A minibinder against a Rhodobacterales nucleoside triphosphate pyrophosphohydrolase

An arginine projects from a strand at one side of this site, offering a binder both a positive charge and a long stem to pack against. The target, a nucleoside triphosphate pyrophosphohydrolase from Rhodobacterales, also presents an acidic patch and several prolines.

Target sequence: MTTAQMTFNGAKLALFVGRRLLVIERDDFAHIPYPGHWDFPGGGREGQETPEACALRETREEVGLEVDVSAITWRQSYERRNGRVWFFAAHLPAQRERDIVLGDEGQGWALVTPQWYLDHPLAVPHFADYLRQYLAHADGHAGPKRICR

Starting binder, 69 residues: MMTEAEYLARLRRLIRITTRQLEAAARGEADEDGDPIPNQDDRVRRYSNYLRSLIDEFRARFPGEPPHQ

Structure prediction before any mutation:
């Protein structure tokens, strides 16, 4: 099996600018899934691109940010009924906020805390679940820290 | 800062969207990839609570206006 035959439908990027998460408000057309919900940069595969290239291309198109693949700290895929999807996390310095430019899709962007997303009723539910998995991984390795008296 | 007319339109849009999402969640509909959306009872509760808060905010901010177009 060659690496050239890797199949996937799309990729999303949980992109942190400083300590804040960049999210995009979806268009509110009745015919699309999750209208008006808060989404991550990303989208469907084009051509023969890798999952990383897909997420980073969509990020450039949607919010104007050039993100180097070396900024990716988390790579996970999920088998969905219609195919494999990828979820990445990446971190940029806070000053990159001034480079954000909304593209042609979506109604706007925001920089939010991760907890704001997790608590928001219009967060996309499965992306909230994926974000929780990343945050638990990034928080890592703390065993119990309480001292019993 | 959003104008008053823009805020009224935004609240109406959020009420419409949240109502539709509550109805879809109550029916147990799948996501765009065909997978069941998890935690149905929790989602129904969260959408319902959010919808109530949106309607309360709308009525407080725009008395006499209908929250739906």
């Amino acid at each position: 099996m060659t690496t050239a035959q890797m199949t996937f439908n799309g990729a999303k990027l949980a992109l942190f600018v400083g300590r804040r998460l960049l999210v995009i408000e979806r268009d509110d057309f009745a015919h699309i899934p999750y209208p008006g919900h808060w989404d991550f940069p990303g989208g469907g595969r084009e051509g023969q691109e890798t999952p990383e290239a897909c997420a980073l291309r969509e990020t450039r198109e949607e919010v104007g940010l050039e993100v180097d693949v070396s900024a990716i700290t988390w790579r996970q895929s999920y088998e969905r009924r219609n195919g494999r999807v990828w979820f990445f996390a990446a971190h940029l310095p806070a000053q990159r906020e001034r480079d954000i430019v909304l593209g042609d899709e979506g109604q706007g962007w925001a920089l939010v805390t991760p907890q704001w997303y997790l608590d928001h009723p219009l967060a996309v539910p499965h992306f909230a679940d994926y974000l929780r998995q990343y945050l638990a991984h990034a928080d890592g390795h703390a065993g119990p820290k309480r001292i019993c008296r | 800062m959003m104008t008053e007319a823009e805020y009224l339109a935004r609240l109406r849009r959020l009420i419409r969207i949240t109502t539709r999402q509550l109805e879809a969640a109550a029916r147990g509909e799948a996501d765009e990839d065909g997978d069941p959306i998890p935690n149905q009872d929790d989602r129904v509760r969260r959408y319902s609570n959010y919808l109530r808060s949106l309607i309360d905010e709308f009525r407080a901010r725009f008395p006499g206006e209908p929250p739906h177009q």

All structures and outcomes here come from computational prediction and assessment of the interface, not from measurement.

The starting binder, which is the initial working design, meets the target with two helices and the loop between them. Its first helix faces target Glu25 and Asp28, its acidic loop gathers around target Arg80, and its second helix lies by target Pro121 and Leu122.

Scoring of R13M with Y47R places the first step far below the working design in predicted binding. Binder Arg13 had formed a salt bridge with target Asp28, and binder Tyr47 a hydrogen bond with target His37. The variant cannot be placed reliably on the target, so its contacts are unknown and neither change can be singled out.

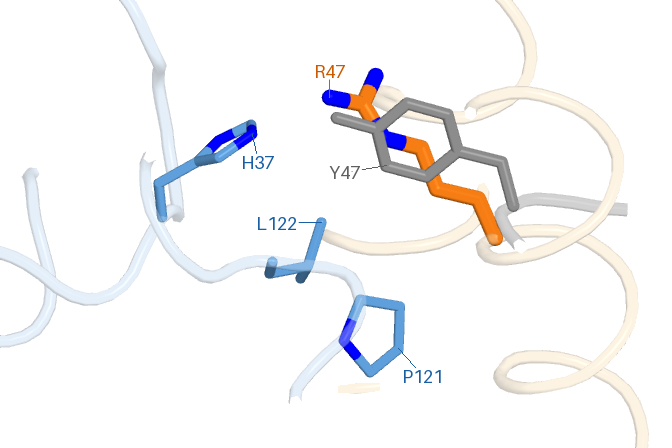
Y47R near target His37, Pro121 and Leu122, with the old side chain gray, the new one orange and target residues blue. In every panel, a dashed line is a polar contact in that particular model; the text goes by what most predictions agree on, which may be fewer bonds.

With R16M and I17F, both in the first helix, predicted affinity falls. Binder Arg16 had paired with target Asp28, while binder Ile17 lay against target Asp28, Gly36 and Leu122. Lost charge or added bulk could be responsible, but the binding geometry is again uncertain.

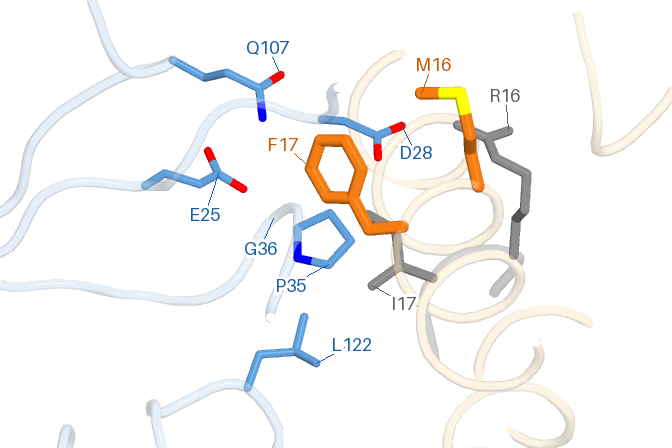
I17F and R16M near target Asp28, Gly36 and Leu122.

R20I with D33F appears to improve predicted binding greatly. In the first helix, binder Arg20 only grazed target Ala30, whereas isoleucine rests on both Ala30 and Pro35. In the loop, binder Phe33 gives up the aspartate's salt bridge to target Arg80 but packs against target Arg80, Val85 and Phe127, with backbone hydrogen bonds to Arg81 and Asn82. Better nonpolar packing at either position may explain the gain. Both changes enter the working design.

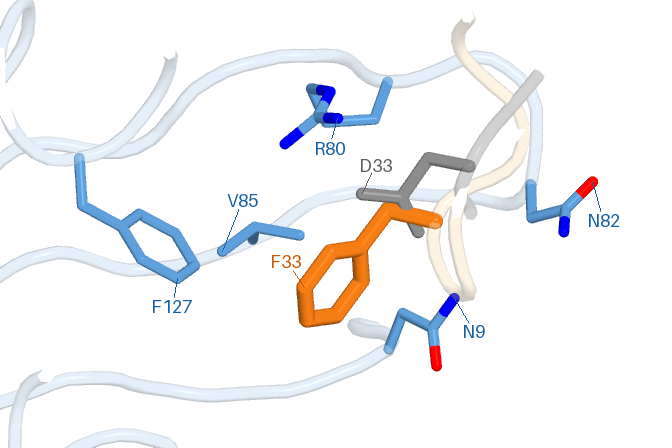
D33F near target Arg80, Val85 and Phe127.

For the binder carrying the loop changes A30L and I37V, modelled association is strongly disfavored relative to the working design. Binder position 30 makes no lasting contact either way. Binder Ile37 spanned target Tyr34 and Pro125, but the shorter valine reaches only Pro125, which may account for the drop.

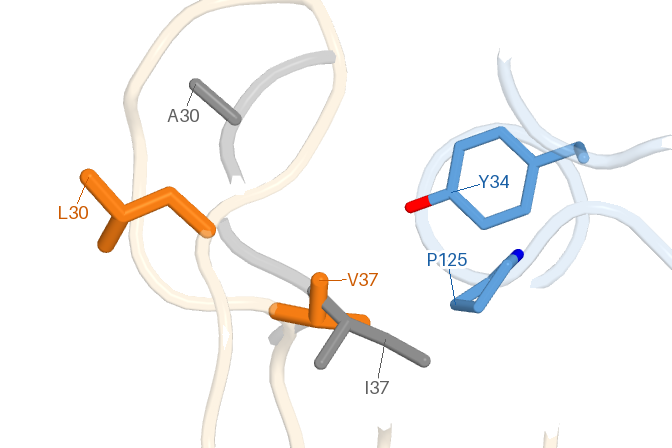
I37V and A30L, with target Tyr34 and Pro125.

It seems that R43Q with S48A, in the second helix, is unfavorable to predicted binding. Glutamine lies on target Pro125 as arginine did, and binder position 48 stays out of steady contact. Binder Ile17 loses target Leu122, but the changed residues' own contacts do not explain the result.

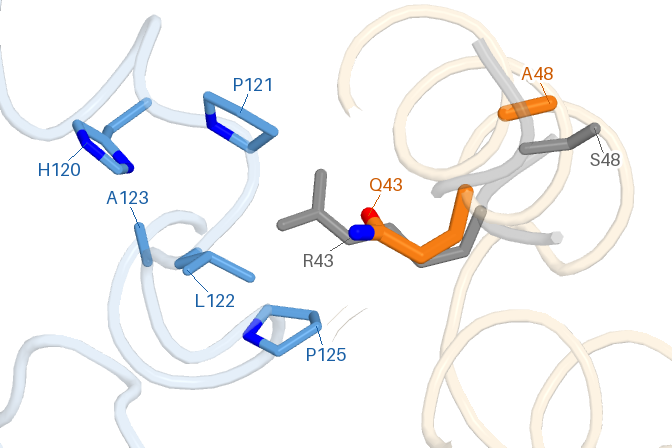
R43Q and S48A, with target Pro121, Leu122 and Pro125.

Computed binding puts R13G with R16K far below the working design. Binder Arg13 bridged to target Glu25 and Asp28, and binder Arg16 held both the side chain and backbone of that aspartate. Neither replacement keeps a stable contact. Lysine retains the charge, so arginine's reach and hydrogen bonding may matter, and glycine may also loosen the helix.

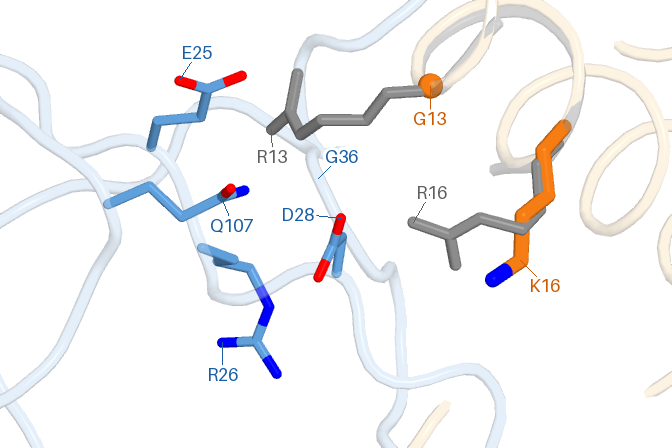
R13G and R16K near target Glu25 and Asp28.

With R16Y and E32W, expected affinity falls sharply. Binder Tyr16 leans on target Ala30 instead of pairing with Asp28. Binder Trp32 covers target Arg26, Pro33 and Tyr34, but lacks the glutamate's salt bridge to Arg26. The added packing apparently cannot repay the lost charge pairs.

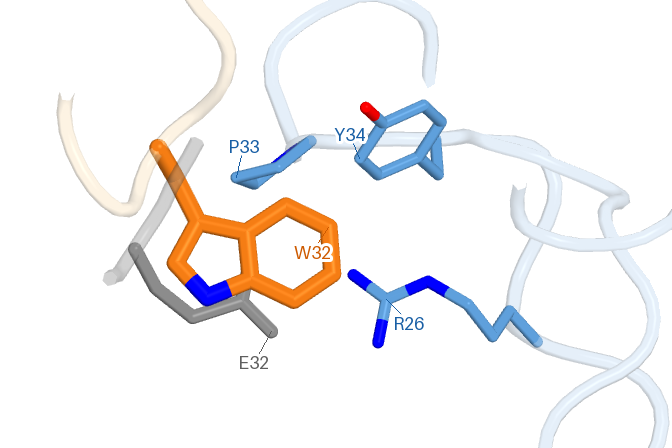
E32W near target Arg26, Pro33 and Tyr34.

P38K with R46Y appears to impair modelled binding severely. Binder Pro38 sat against target Pro125 and His126, contacts that lysine abandons. Binder Tyr46 packs and hydrogen bonds with target Pro121, where arginine only brushed nearby residues. The binder shifts on the target, perhaps because the proline had braced its loop.

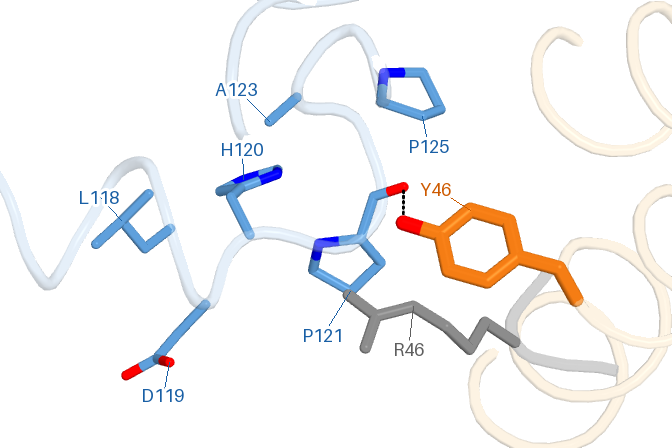
R46Y near target Leu118, Asp119, His120 and Pro121.

For the binder carrying I17Y and Q21A, predicted association is about on par with the working design. Binder Tyr17 keeps the isoleucine's packing and adds a hydrogen bond to target Gln107. Binder Ala21 loses the glutamine's hold on target Tyr34 and scarcely reaches His37. A gain and a loss may cancel, and neither change is kept.

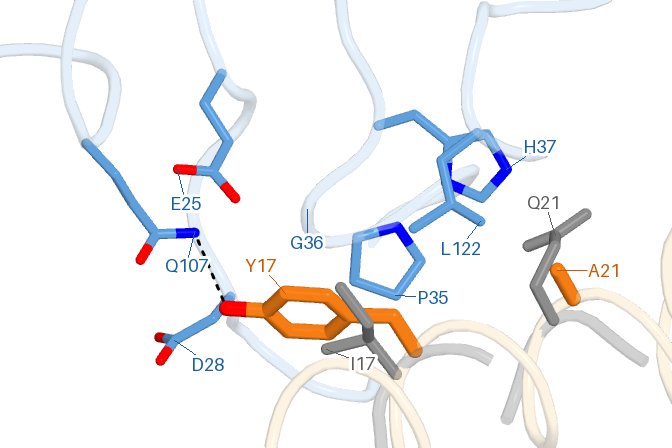
I17Y and Q21A near target Asp28, His37 and Gln107.

It seems that T18W with Q21M is highly unfavorable to computed binding. Binder position 18 remains at the fringe of the interface despite its new bulk. Binder Met21 still lies on target Tyr34 and His37, but cannot make the glutamine's hydrogen bond to the Tyr34 backbone. The binder also moves, which either change could cause.

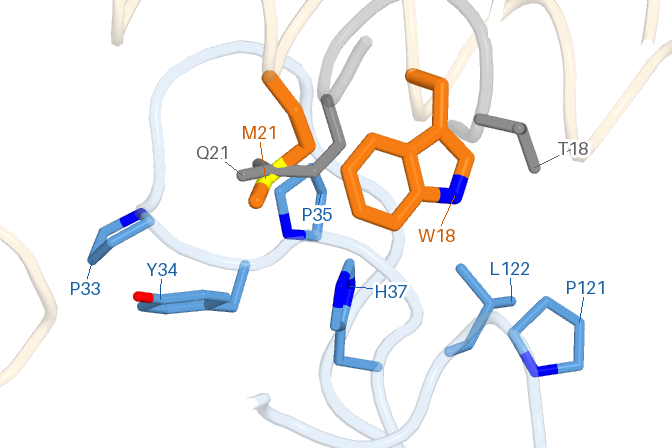
Q21M and T18W near target Tyr34, His37 and Leu122.

Scoring of F33D with P36L places predicted binding far below that of the working design. Binder Asp33 regains the salt bridge to target Arg80 but loses target Val85 and Phe127, while binder position 36 goes from marginal contact to none that persists. This supports a role for the aromatic ring, although removing a loop proline may also cost.

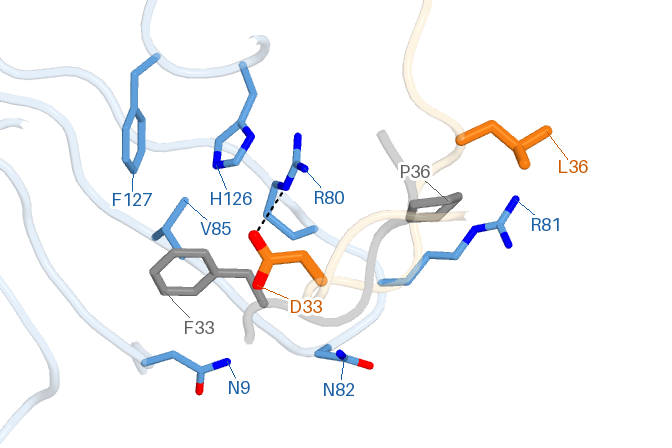
F33D and P36L, with target Arg80, Val85 and Phe127.

With R16K and I20M, modelled affinity drops steeply. Binder Lys16 again fails to engage target Asp28, and binder Met20 keeps target Ala30 but loses Pro35. Both changes preserve general chemical character, which suggests that side-chain shape matters along this helix.

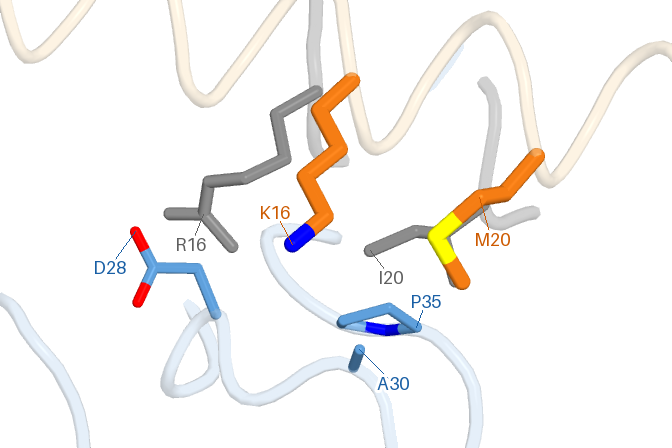
I20M and R16K near target Asp28, Ala30 and Pro35.

Q40V with R46K appears to impair predicted binding. In the second helix, binder position 40 has no regular partner before or after, and position 46 trades glancing contact with target Leu118, Asp119 and His120 for equally faint contact with Pro121. The contacts offer no clear cause.

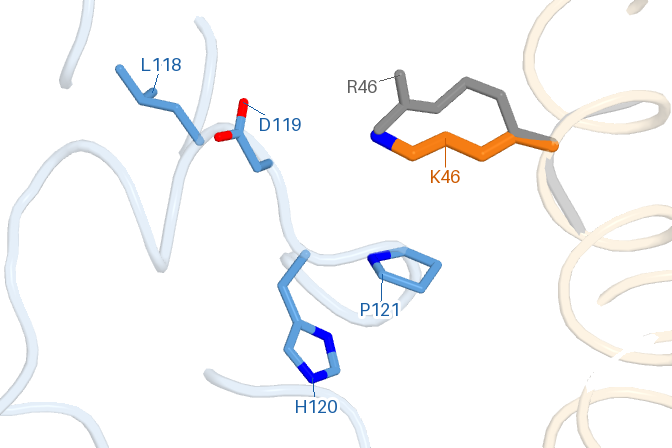
R46K near target Leu118, Asp119, His120 and Pro121.

For the binder carrying Q21W and E32M, computed association is heavily disfavored. Binder Trp21 spreads over target Tyr34, Pro35 and His37, and binder Met32 over target Pro33 and Tyr34. The hydrogen bond to the target's Tyr34 backbone and the salt bridge to its Arg26 both disappear, so nonpolar contact seems a poor substitute here.

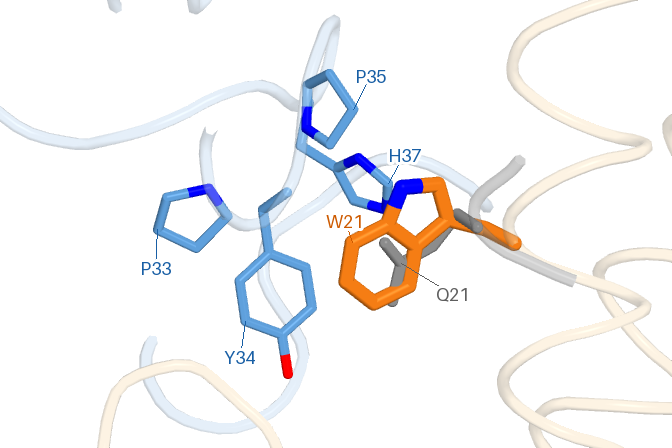
Q21W near target Tyr34, Pro35 and His37.

It seems that E32Q with I37V is very unfavorable to predicted binding. The binder's neutral Gln32 touches target Pro33 but no longer bonds with Arg26 or Asn82, and binder Val37 again misses target Tyr34. Either loss could contribute.

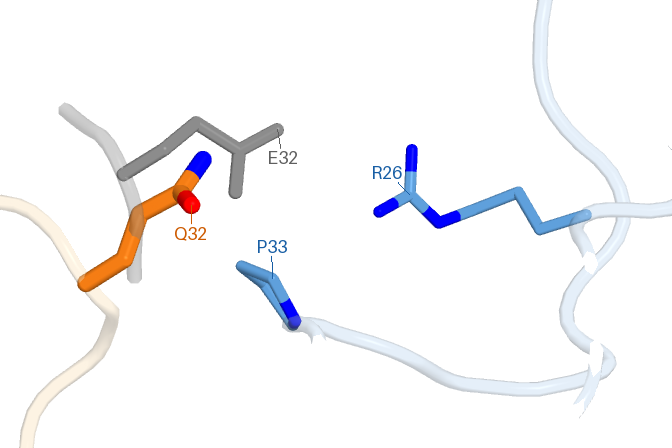
E32Q near target Arg26 and Pro33.

Scoring of R43Y with R59E places this step above the working design in predicted binding, and both changes are kept. Binder Tyr43 rests on target Pro125 as arginine did, while binder position 59 has no settled contact either way. Aromatic rings often stack well on proline, but the contacts do not establish which change helps.

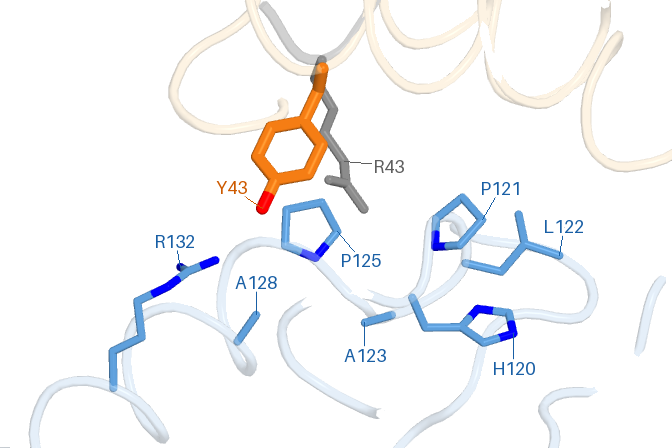
R43Y near target Pro125, Ala128 and Arg132.

The best design overall carries R20I, D33F, R43Y and R59E, and is predicted to bind far better than the start.

Final sequence: MMTEAEYLARLRRLIRITTIQLEAAARGEADEFGDPIPNQDDYVRRYSNYLRSLIDEFEARFPGEPPHQ

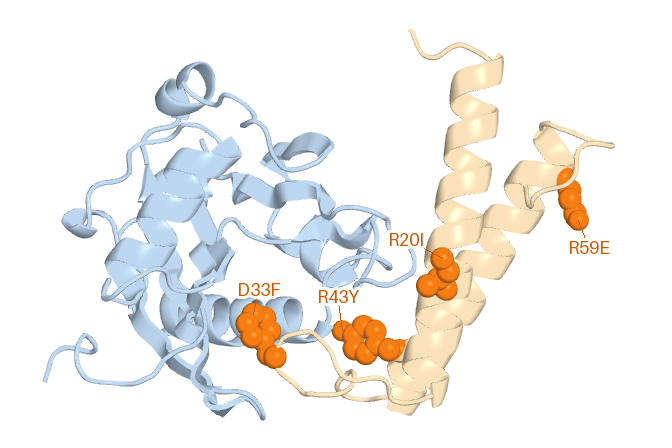
The final complex, with the target pale blue, the binder pale orange and side chains that differ from the start as orange spheres.

The predictions favor a binder that combines specific polar contacts with well-placed nonpolar packing, although paired changes leave each residue's share uncertain. On the polar side, they favor binder Arg13 and Arg16 at the target's Glu25 and Asp28 patch, binder Glu32 opposite target Arg26, and binder Gln21 at the backbone of target Tyr34. For packing, they favor binder Ile20 at target Ala30, binder Phe33 against target Arg80 and Val85, and binder Ile37, Pro38 and Tyr43 around target Pro125. The best model also retains binder Asp31 and Asp35 at target Arg80, binder Ile17 over target Pro35 and Gly36, and binder Tyr47 and Tyr50 at target His37 and Pro121 respectively. The predictions argue against lysine at binder position 16, uncharged residues at 13 or 32, valine at 37, bulky nonpolar side chains at 21 and removal of the loop prolines.